Interviewer: The target is a DUF488 family protein from Gordonia neofelifaecis: MITVSTCSFREYRPHMGVPVRTSVGAAKWFPHDVTEWPATYPRWSWVRTLDEPEYRTRYMAMLDARRDTIRAELDAFHSAGQPVCLLCHCNLAKPGAWCHRRLLAEYLGTAFGLTVPELGATATPW

The starting antibody Fv, numbered sequentially along its heavy (H:) and light (L:) chains, is: VH: EVQLVQSGAEVKKPGESLRISCKGSGYDFSKDYYTWVRQMPGKGLEWMGRIDAILSEINYSPSFQGHVTISADKSISTAYLQWSSLKASDTAMYYCARGRSSDPDKYGYWGQGTLVTVSS VL: DIQMTQSPSSLSASVGDRVTITCRASQSISKALNWYQQKPGKAPKLLIYAAKDLQSGVPSRFSGSGSGTDFTLTISSLQPEDFATYYCQQTYDEDDITFGQGTKVEIK

Folding the sequences together gives this model.
């Protein structure tokens, strides 16, 4: 079973695994080589045009339409023998914060049975 | 510097096949979406469909599904629109447009258009 | 499909006039609406996206507003280069993008 976690670019440390970018927006200041995962990229237009419930619905539907591709890419990560850390910019420490990386974590749980913890310092205390 | 250059005007007969092209330059073609839009003479704009150049996902307008084929060849930075059997009602101007992967149907750049005339 | 209805179909105006064009969607499209300008023999040009956001390089006399079903494009002071046909575009239904029928703005 592959080990997958989520984190922000700012809180990432190399011990967390291979850094995998899940958004179109790169962190140009980020000092590590990053693996891109375009199948997971949400559309930026959704942030500007949709509220959170509709964003969630669209993002989950997009991921599920790409289910077979995502499964094959997860298998490739697993075969490489390395844990992965899924990255985006969002700061989840702020009250009421949400981010597509946690929506992706939910999808990986429901679709593939993975437990995908948030590794940022401000993840839930539990 | 970003340019979309379409193939030249075409004069065809009904029943003939046709493929028109849209070549992108000045940017990384393989990371964007390419849309085809029809404009019949004196009429408005009609969305035909788009292709994701990175994942090769295609979405067709219900009105054009099964009538046209959209494709792309990333190695030569080119998107295509193709008919297997043209009809006189296909006479129109055809535009390609570029959308970013973040906002695929926000068309910031357009080709110059390809006029297709289908007549006996 | 989502039908987009523009009003008026055409209008005549003088340089310096305030021009307002409306676009109505047959169902709510949230803010998923763009505006384009097209001059004869030319490809369309993007003006406004996400109902109100101005595209880079577009003069500030253009503005957009609205959400849901009713949207407006405003030109605060019409210039000679603004005589064109204007189209709204919904992007809410990503599988069936539709445009309004167009509004022609002519010189009086």
């Amino acid at each position: 079973m592959i080990t997958v976690s989520t984190c922000s670019f700012r809180e990432y440390r190399p011990h967390m695994g291979v850094p995998v970018r899940t958004s179109v927006g790169a962190a140009k200041w980020f000092p590590h080589d990053v693996t891109e995962w375009p199948a997971t990229y949400p559309r930026w237009s959704w942030v500007r045009t949709l509220d959170e419930p509709e964003y969630r619905t669209r993002y989950m539907a997009m991921l599920d339409a790409r289910r077979d591709t995502i499964r094959a890419e997860l298998d490739a990560f697993h075969s490489a023998g390395q844990p992965v850390c899924l990255l985006c910019h969002c700061n989840l420490a702020k009250p009421g914060a949400w981010c597509h990386r946690r929506l992706l974590a939910e999808y990986l749980g429901t679709a593939f049975g993975l437990t995908v913890p948030e590794l940022g310092a401000t993840a839930t205390p539990w | 510097e970003v340019q979309l250059v379409q193939s030249g005007a075409e004069v065809k007969k009904p029943g003939e096949s046709l493929r028109i092209s849209c070549k992108g330059s000045g940017y990384d073609f393989s990371k964007d979406y390419y849309t085809w839009v029809r404009q019949m003479p004196g009429k408005g704009l009609e969305w035909m469909g788009r292709i994701d150049a990175i994942l090769s996902e295609i979405n067709y307008s219900p009105s054009f599904q099964g009538h046209v084929t959209i494709s792309a060849d990333k190695s030569i930075s080119t998107a295509y629109l193709q008919w297997s059997s043209l009809k006189a009602s296909d006479t129109a101007m055809y535009y390609c447009a570029r959308g970013r992967s973040s906002d695929p149907d926000k068309y910031g750049y357009w080709g110059q258009g390809t006029l297709v005339t289908v007549s006996s | 499909d989502i039908q987009m209805t523009q009003s008026p179909s055409s209008l005549s105006a003088s340089v310096g006039d305030r021009v307002t064009i409306t676009c109505r969607a047959s169902q709510s499209i949230s803010k998923a609406l763009n505006w384009y300008q097209q001059k004869p023999g030319k490809a369309p040009k993007l003006l406004i996206y996400a109902a109100k956001d101005l595209q880079s390089g577009v003069p500030s006399r253009f503005s957009g507003s609205g959400s849901g079903t009713d949207f407006t494009l405003t030109i605060s002071s019409l210039q000679p280069e603004d005589f064109a046909t204007y189209y709204c575009q919904q992007t809410y239904d990503e599988d069936d993008i539709t445009f309004g029928q167009g509004t022609k703005v002519e010189i009086k």

Designer: All structures and outcomes here are computed, not measured.

Interviewer: L:Asp53 forms a salt bridge with the target's Arg48. Is binding lost with phenylalanine in its place?

Designer: No, it's predicted to be preserved. The ring only grazes Arg48, so that bridge seems dispensable. The starting design remains our template.

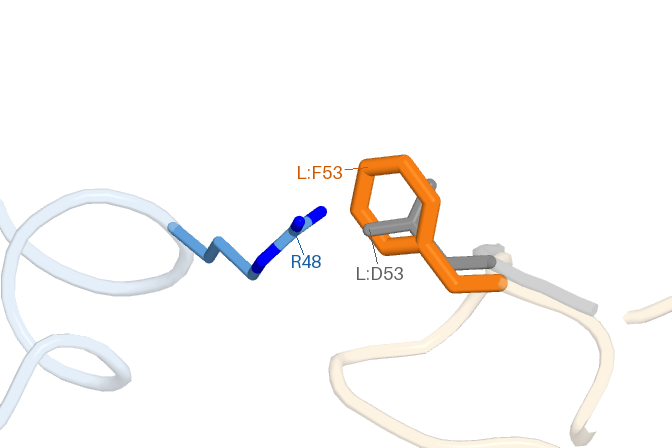
Phenylalanine in place of L:Asp53 near Arg48, with old side chains gray, new ones orange and target residues blue. Throughout, dashed lines are the polar contacts of just the one model drawn; the text counts only contacts that most of the models share.

Interviewer: H:Tyr33 brushes Arg43 and Arg66, H:Leu55 rests against Arg66, and H:Pro104 against Arg43. Tell me whether tryptophan, proline and threonine in their respective places affect binding.

Designer: They don't appear to in the model, and the template stands. H:Trp33 finds no lasting partner, while the other two keep their contacts. Some neighboring contacts with Ser45 and Arg66 disappear, apparently at little net cost.

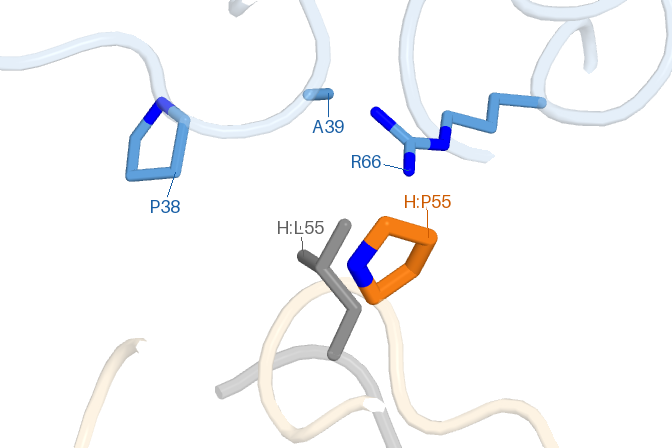
Proline in place of H:Leu55, with Pro38, Ala39 and Arg66.

Interviewer: The framework residue L:Tyr49 leans on Arg48. Is weaker binding predicted with lysine in its place?

Designer: Yes, weaker binding is predicted, so we keep tyrosine. The model can't place this complex reliably, but a positive charge beside Arg48 is plausibly unfavorable.

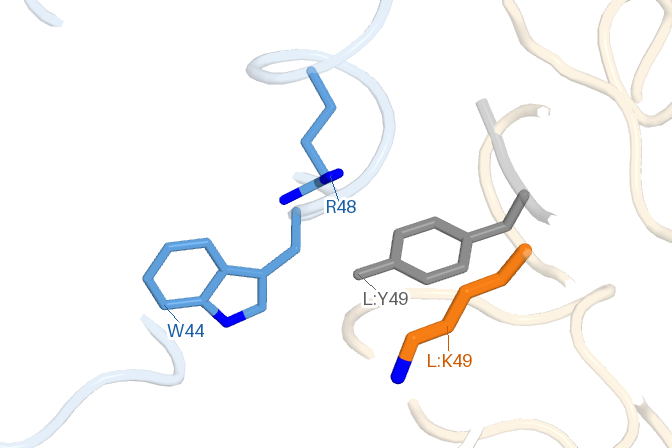
Lysine in place of L:Tyr49, with Trp44 and Arg48.

Interviewer: H:Ser102 lies against Trp44 and makes backbone hydrogen bonds with Trp44 and Ser45. Is glycine in its place likely to make the binder stickier?

Designer: Yes, it's predicted to be stickier, and becomes the template. The backbone bonds survive without the packing. Glycine's small size and flexibility may let this CDR-H3 loop meet the target's backbone more comfortably.

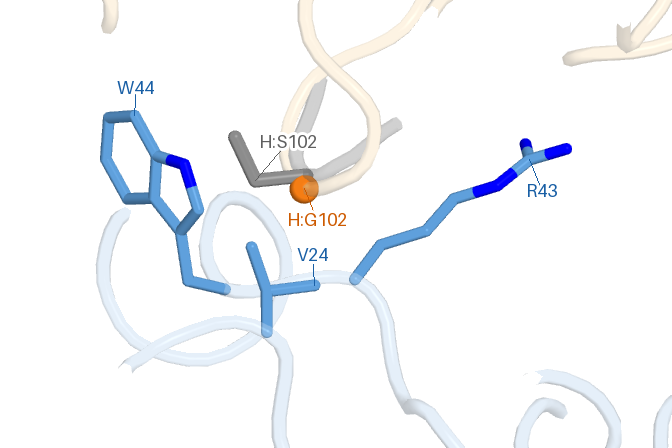
Glycine in place of H:Ser102, with Val24, Arg43 and Trp44.

Interviewer: L:Ser30 skims Thr49, Leu50 and Glu54. Does the mutant with arginine in its place bind less well than the template?

Designer: No, it's predicted to bind better, and we carry it forward. Arginine reaches Asp51 and Glu54 to form salt bridges, which probably outweigh a lost backbone hydrogen bond between L:Lys31 and Thr49.

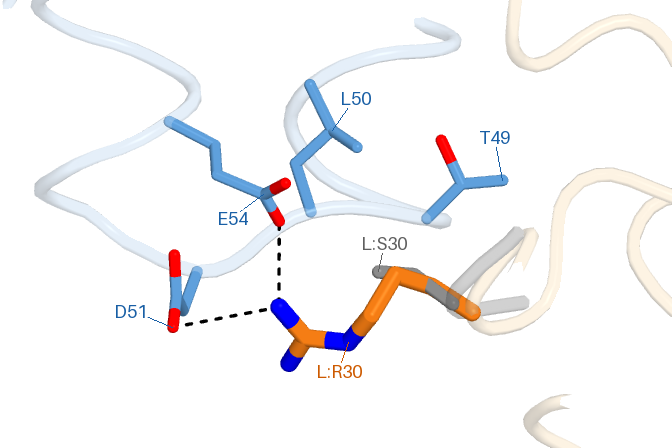
Arginine in place of L:Ser30, with Thr49, Leu50, Asp51 and Glu54.

Interviewer: H:Ala53 has no regular partner, H:Ser101 grazes Val24, and L:Ala32 sits against Thr49. How would leucine, tyrosine and serine in their respective places change the interaction?

Designer: They likely wouldn't, by the prediction, so the template stays. H:Leu53 still finds no partner. H:Tyr101 settles against Val24 and Tyr41, while L:Ser32 loosens from Thr49, so a gain and a loss may cancel.

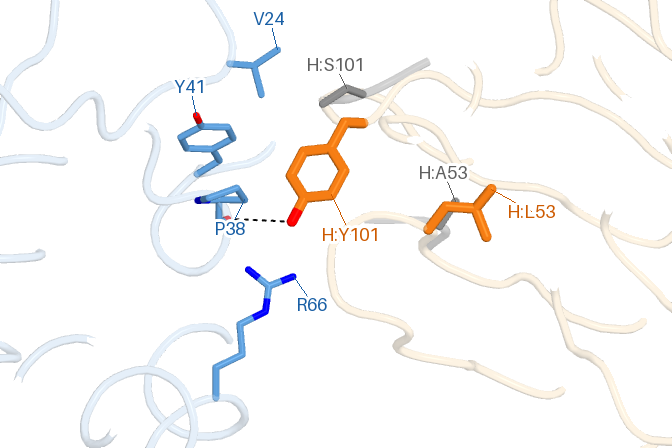
Tyrosine in place of H:Ser101 and leucine in place of H:Ala53, with Val24, Pro38, Tyr41 and Arg66.

Interviewer: L:Tyr92 covers Leu50 and Glu54, hydrogen-bonds to Glu54, and has a backbone bond to Arg58. Is binding lost with isoleucine there, plus histidine in place of H:Tyr33 and lysine in place of H:Ser101, which brush Arg43 and Val24 respectively?

Designer: Yes, predicted binding declines, and we drop this mutant. H:His33 has no stable contact, and H:Lys101 rests on Val24. L:Ile92 holds Arg58 but gives up Leu50 and Glu54. That loss is a plausible cause, though it isn't isolated here.

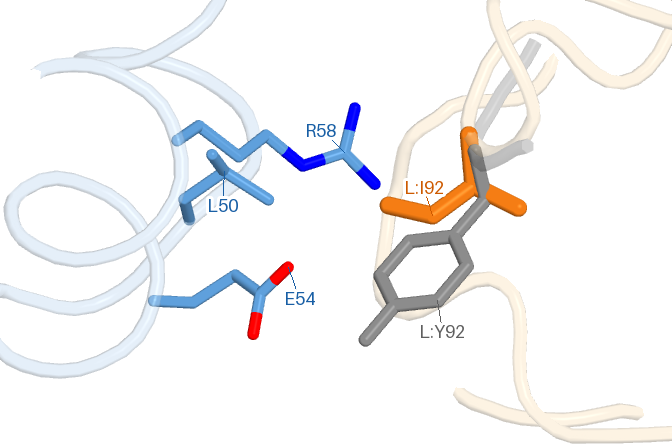
Isoleucine in place of L:Tyr92, with Leu50, Glu54 and Arg58.

Interviewer: Return to H:Ser101 by Val24 and L:Ala32 against Thr49. Tell me whether tyrosine and serine in their respective places affect binding, with H:Ala53 left alone.

Designer: They don't appear to in the model, so neither is kept. The tyrosine again meets Val24 and Tyr41, and the serine now hydrogen-bonds to Thr49. These contacts don't explain the flat result.

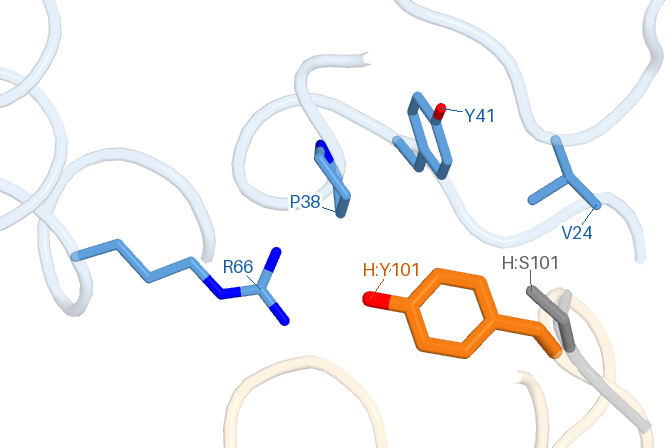
Tyrosine in place of H:Ser101, with Val24, Pro38, Tyr41 and Arg66.

Interviewer: H:Lys31 only grazes Glu36 in this template, H:Leu55 touches Pro38, Ala39 and Arg66, and H:Ser101 skims Val24. Is weaker binding predicted with arginine, methionine and tyrosine in their respective places?

Designer: No, better binding is predicted, and all three enter the template. H:Arg31 bridges to Glu36, despite nearing the like-charged Arg21. H:Met55 keeps leucine's partners, and H:Tyr101 presses on Val24. Charge pairing and closer packing may both help, but no single substitution can take the credit.

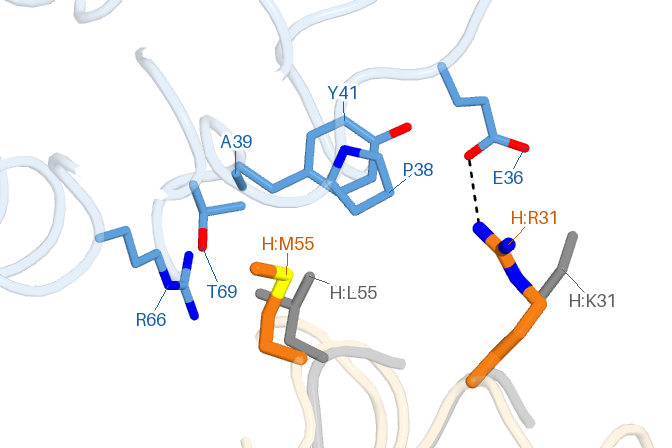
Methionine in place of H:Leu55 and arginine in place of H:Lys31, with Glu36, Pro38, Ala39 and Arg66.

Interviewer: H:Ile54 rests on Pro38, and L:Ala50 lightly touches Arg48 and Thr49. Are leucine and threonine in their respective places likely to make the binder stickier?

Designer: Yes, likely stickier in the model, and both are carried forward. H:Leu54 stays on Pro38. L:Thr50 nestles against Arg48 and hydrogen-bonds to it, while L:Lys31 slips off Thr49. Threonine's hydroxyl suits an arginine partner, though leucine could contribute too.

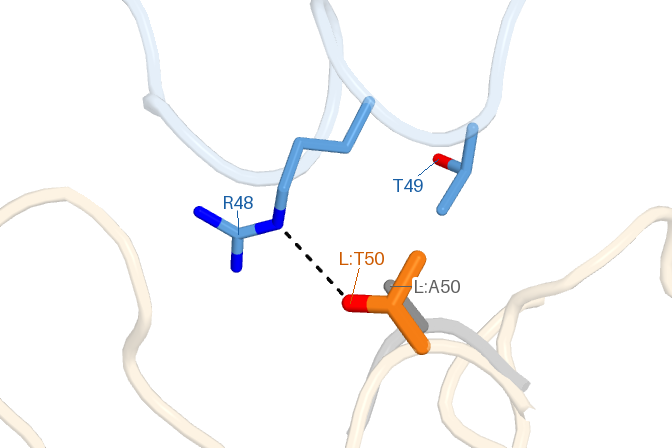
Threonine in place of L:Ala50, with Arg48 and Thr49.

Interviewer: H:Asp103 now forms a salt bridge with Arg48. Does the mutant with tyrosine in its place bind less well?

Designer: No, just as well by the prediction, so aspartate stays. The ring spreads across Trp44, Ser45 and Arg48, and that packing may compensate for the missing bridge.

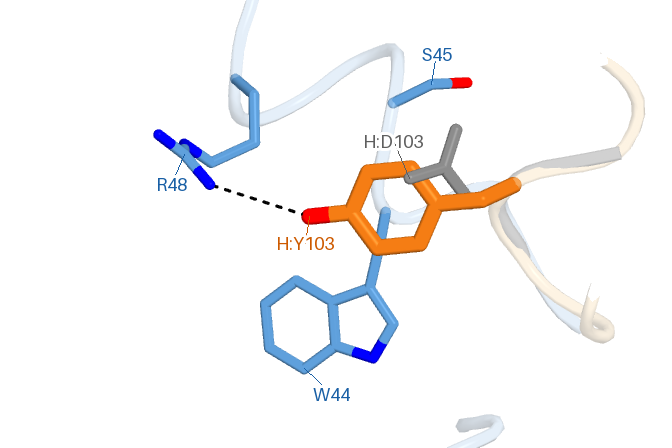
Tyrosine in place of H:Asp103, with Trp44, Ser45 and Arg48.

Interviewer: H:Pro104 sits against Arg43. How would alanine in its place change the interaction?

Designer: It isn't expected to, and the template is unchanged. Alanine hardly reaches Arg43, suggesting that this contact contributes little.

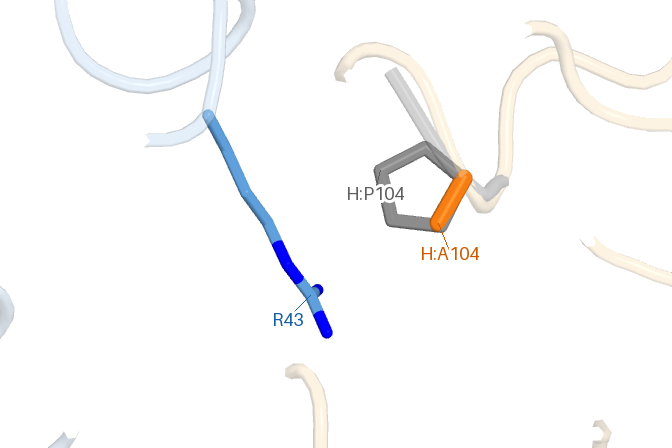
Alanine in place of H:Pro104, with Arg43.

Interviewer: H:Arg31 pairs with Glu36 but lies near Arg21. Is binding lost with leucine in its place?

Designer: Yes, predicted binding declines, so arginine stays. Leucine makes no lasting contact. Relief from Arg21 apparently doesn't repay losing Glu36 with nothing to replace it.

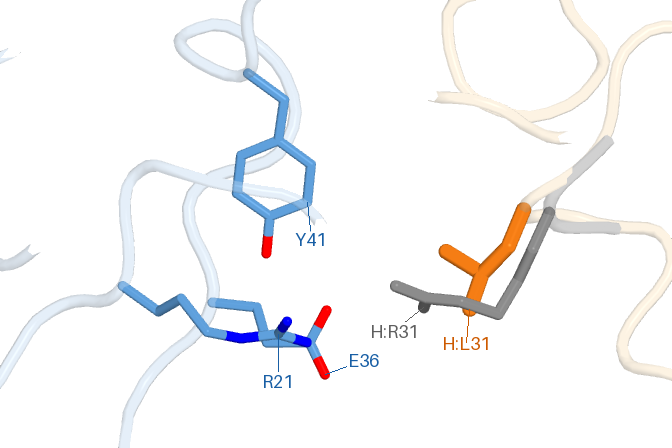
Leucine in place of H:Arg31, with Arg21, Glu36 and Tyr41.

Interviewer: Take tryptophan in place of H:Arg31, Glu36's partner; histidine in place of H:Tyr101, which lies on Val24 and Tyr41; and phenylalanine in place of L:Tyr92, which meets Leu50, Glu54 and Arg58. Tell me whether they affect binding.

Designer: They seem to: predicted binding weakens sharply, and none is kept. H:Trp31 lies against Glu36 and Tyr41 without a salt bridge, and H:His101 keeps tyrosine's partners. L:Phe92 retains Leu50 and Arg58 but, lacking the hydroxyl, loses Glu54. L:Arg30 also lets go of Glu54, while H:Asp103 picks up Ser45. Losing polar bonds to both glutamates may explain the drop, but I can't apportion it.

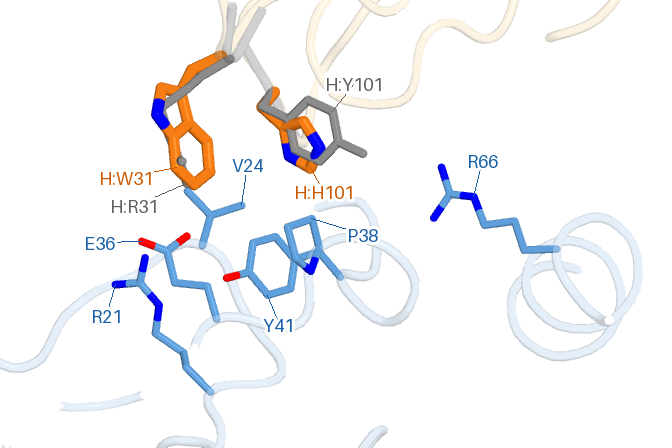
Histidine in place of H:Tyr101 and tryptophan in place of H:Arg31, with Arg21, Val24, Glu36 and Tyr41.

Interviewer: H:Tyr33 brushes Arg43, and H:Met55 spans Pro38, Ala39 and Arg66. Is weaker binding predicted with histidine and leucine in their respective places?

Designer: No, comparable binding is expected, and the template holds. H:His33 has no regular partner, H:Leu55 keeps only Pro38, and H:Asp52 loses its bridge to Arg66. The contacts around Arg66 seem forgiving.

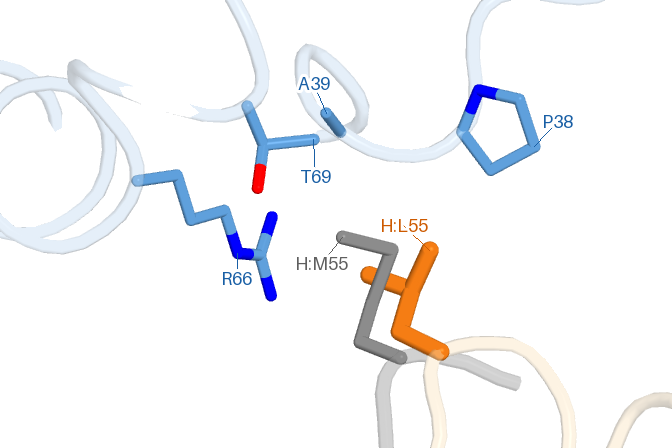
Leucine in place of H:Met55, with Pro38, Ala39, Arg66 and Thr69.

Interviewer: Are tyrosine in place of H:Arg31, which bridges to Glu36, and threonine in place of H:Leu54, which rests on Pro38, likely to make the binder stickier?

Designer: No, predicted binding is about unchanged, so neither is adopted. H:Thr54 keeps Pro38, and H:Gly102 loses its backbone bond to Ser45. Unlike leucine at that position, H:Tyr31 finds other partners, Val24 and Tyr41, which may make up for the bridge.

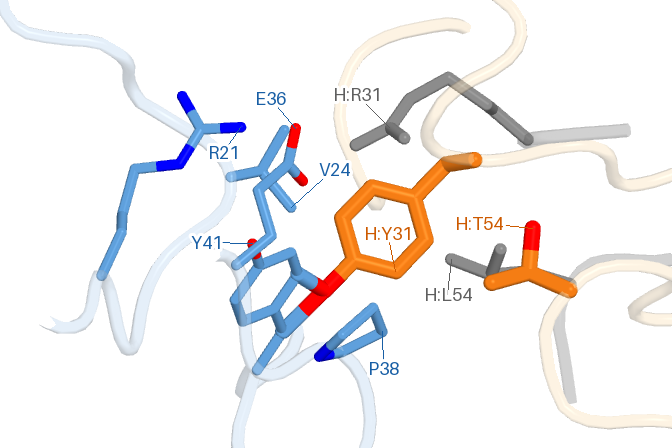
Tyrosine in place of H:Arg31 and threonine in place of H:Leu54, with Arg21, Val24, Glu36, Pro38 and Tyr41.

Interviewer: L:Tyr92 engages Leu50 and Glu54 by its side chain and Arg58 by its backbone. Does the mutant with glycine in its place bind less well?

Designer: Yes, less well by the prediction, so tyrosine stays. Only the backbone bond to Arg58 remains. This substitution comes alone, so it supports a real role for the side chain.

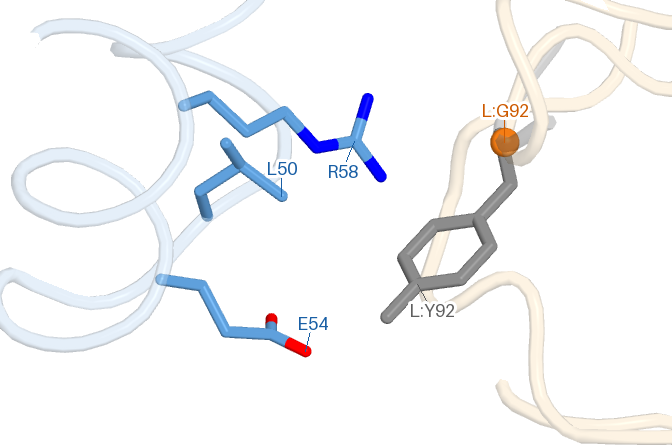
Glycine in place of L:Tyr92, with Leu50, Glu54 and Arg58.

Interviewer: Which design comes out best?

Designer: The current template, with H:Arg31, H:Leu54, H:Met55, H:Tyr101, H:Gly102, L:Arg30 and L:Thr50. It's predicted to bind far better than the start, though the modelled interface is only moderately confident. Its sequence is: VH: EVQLVQSGAEVKKPGESLRISCKGSGYDFSRDYYTWVRQMPGKGLEWMGRIDALMSEINYSPSFQGHVTISADKSISTAYLQWSSLKASDTAMYYCARGRYGDPDKYGYWGQGTLVTVSS VL: DIQMTQSPSSLSASVGDRVTITCRASQSIRKALNWYQQKPGKAPKLLIYTAKDLQSGVPSRFSGSGSGTDFTLTISSLQPEDFATYYCQQTYDEDDITFGQGTKVEIK

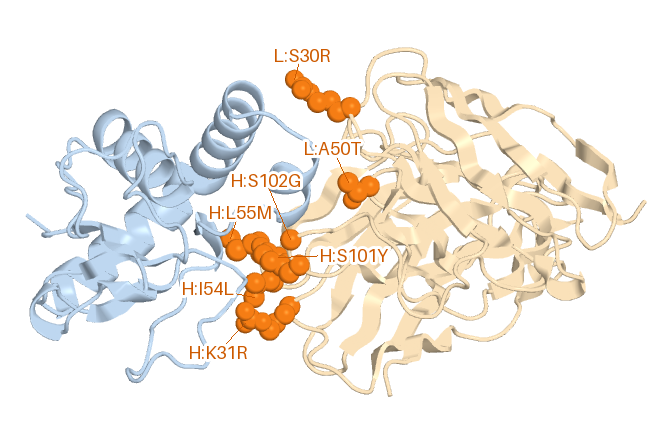
The whole final complex, with the target pale blue, the binder pale orange and side chains that differ from the start as orange spheres.

Interviewer: What does this target want from a binder?

Designer: The predictions favor arginine at L:30 for Asp51 and Glu54, tyrosine at L:92 for Leu50 and Glu54, and glycine at H:102 against the backbone of Trp44 and Ser45. H:31 does best with a side chain that engages the target: arginine reaching Glu36, or perhaps tyrosine on Val24 and Tyr41.

Threonine at L:50 beside Arg48, tyrosine at H:101 on Val24 and Tyr41, and nonpolar residues at H:54 and H:55 near Pro38 fit too, though each helps only as part of a group. L:Glu94 pairs with Arg43 and Arg58 but is untested, while H:33, H:103, H:104 and L:53 look tolerant. The predictions argue against lysine at L:49 near Arg48, leucine at H:31, and giving up the tyrosine at L:92.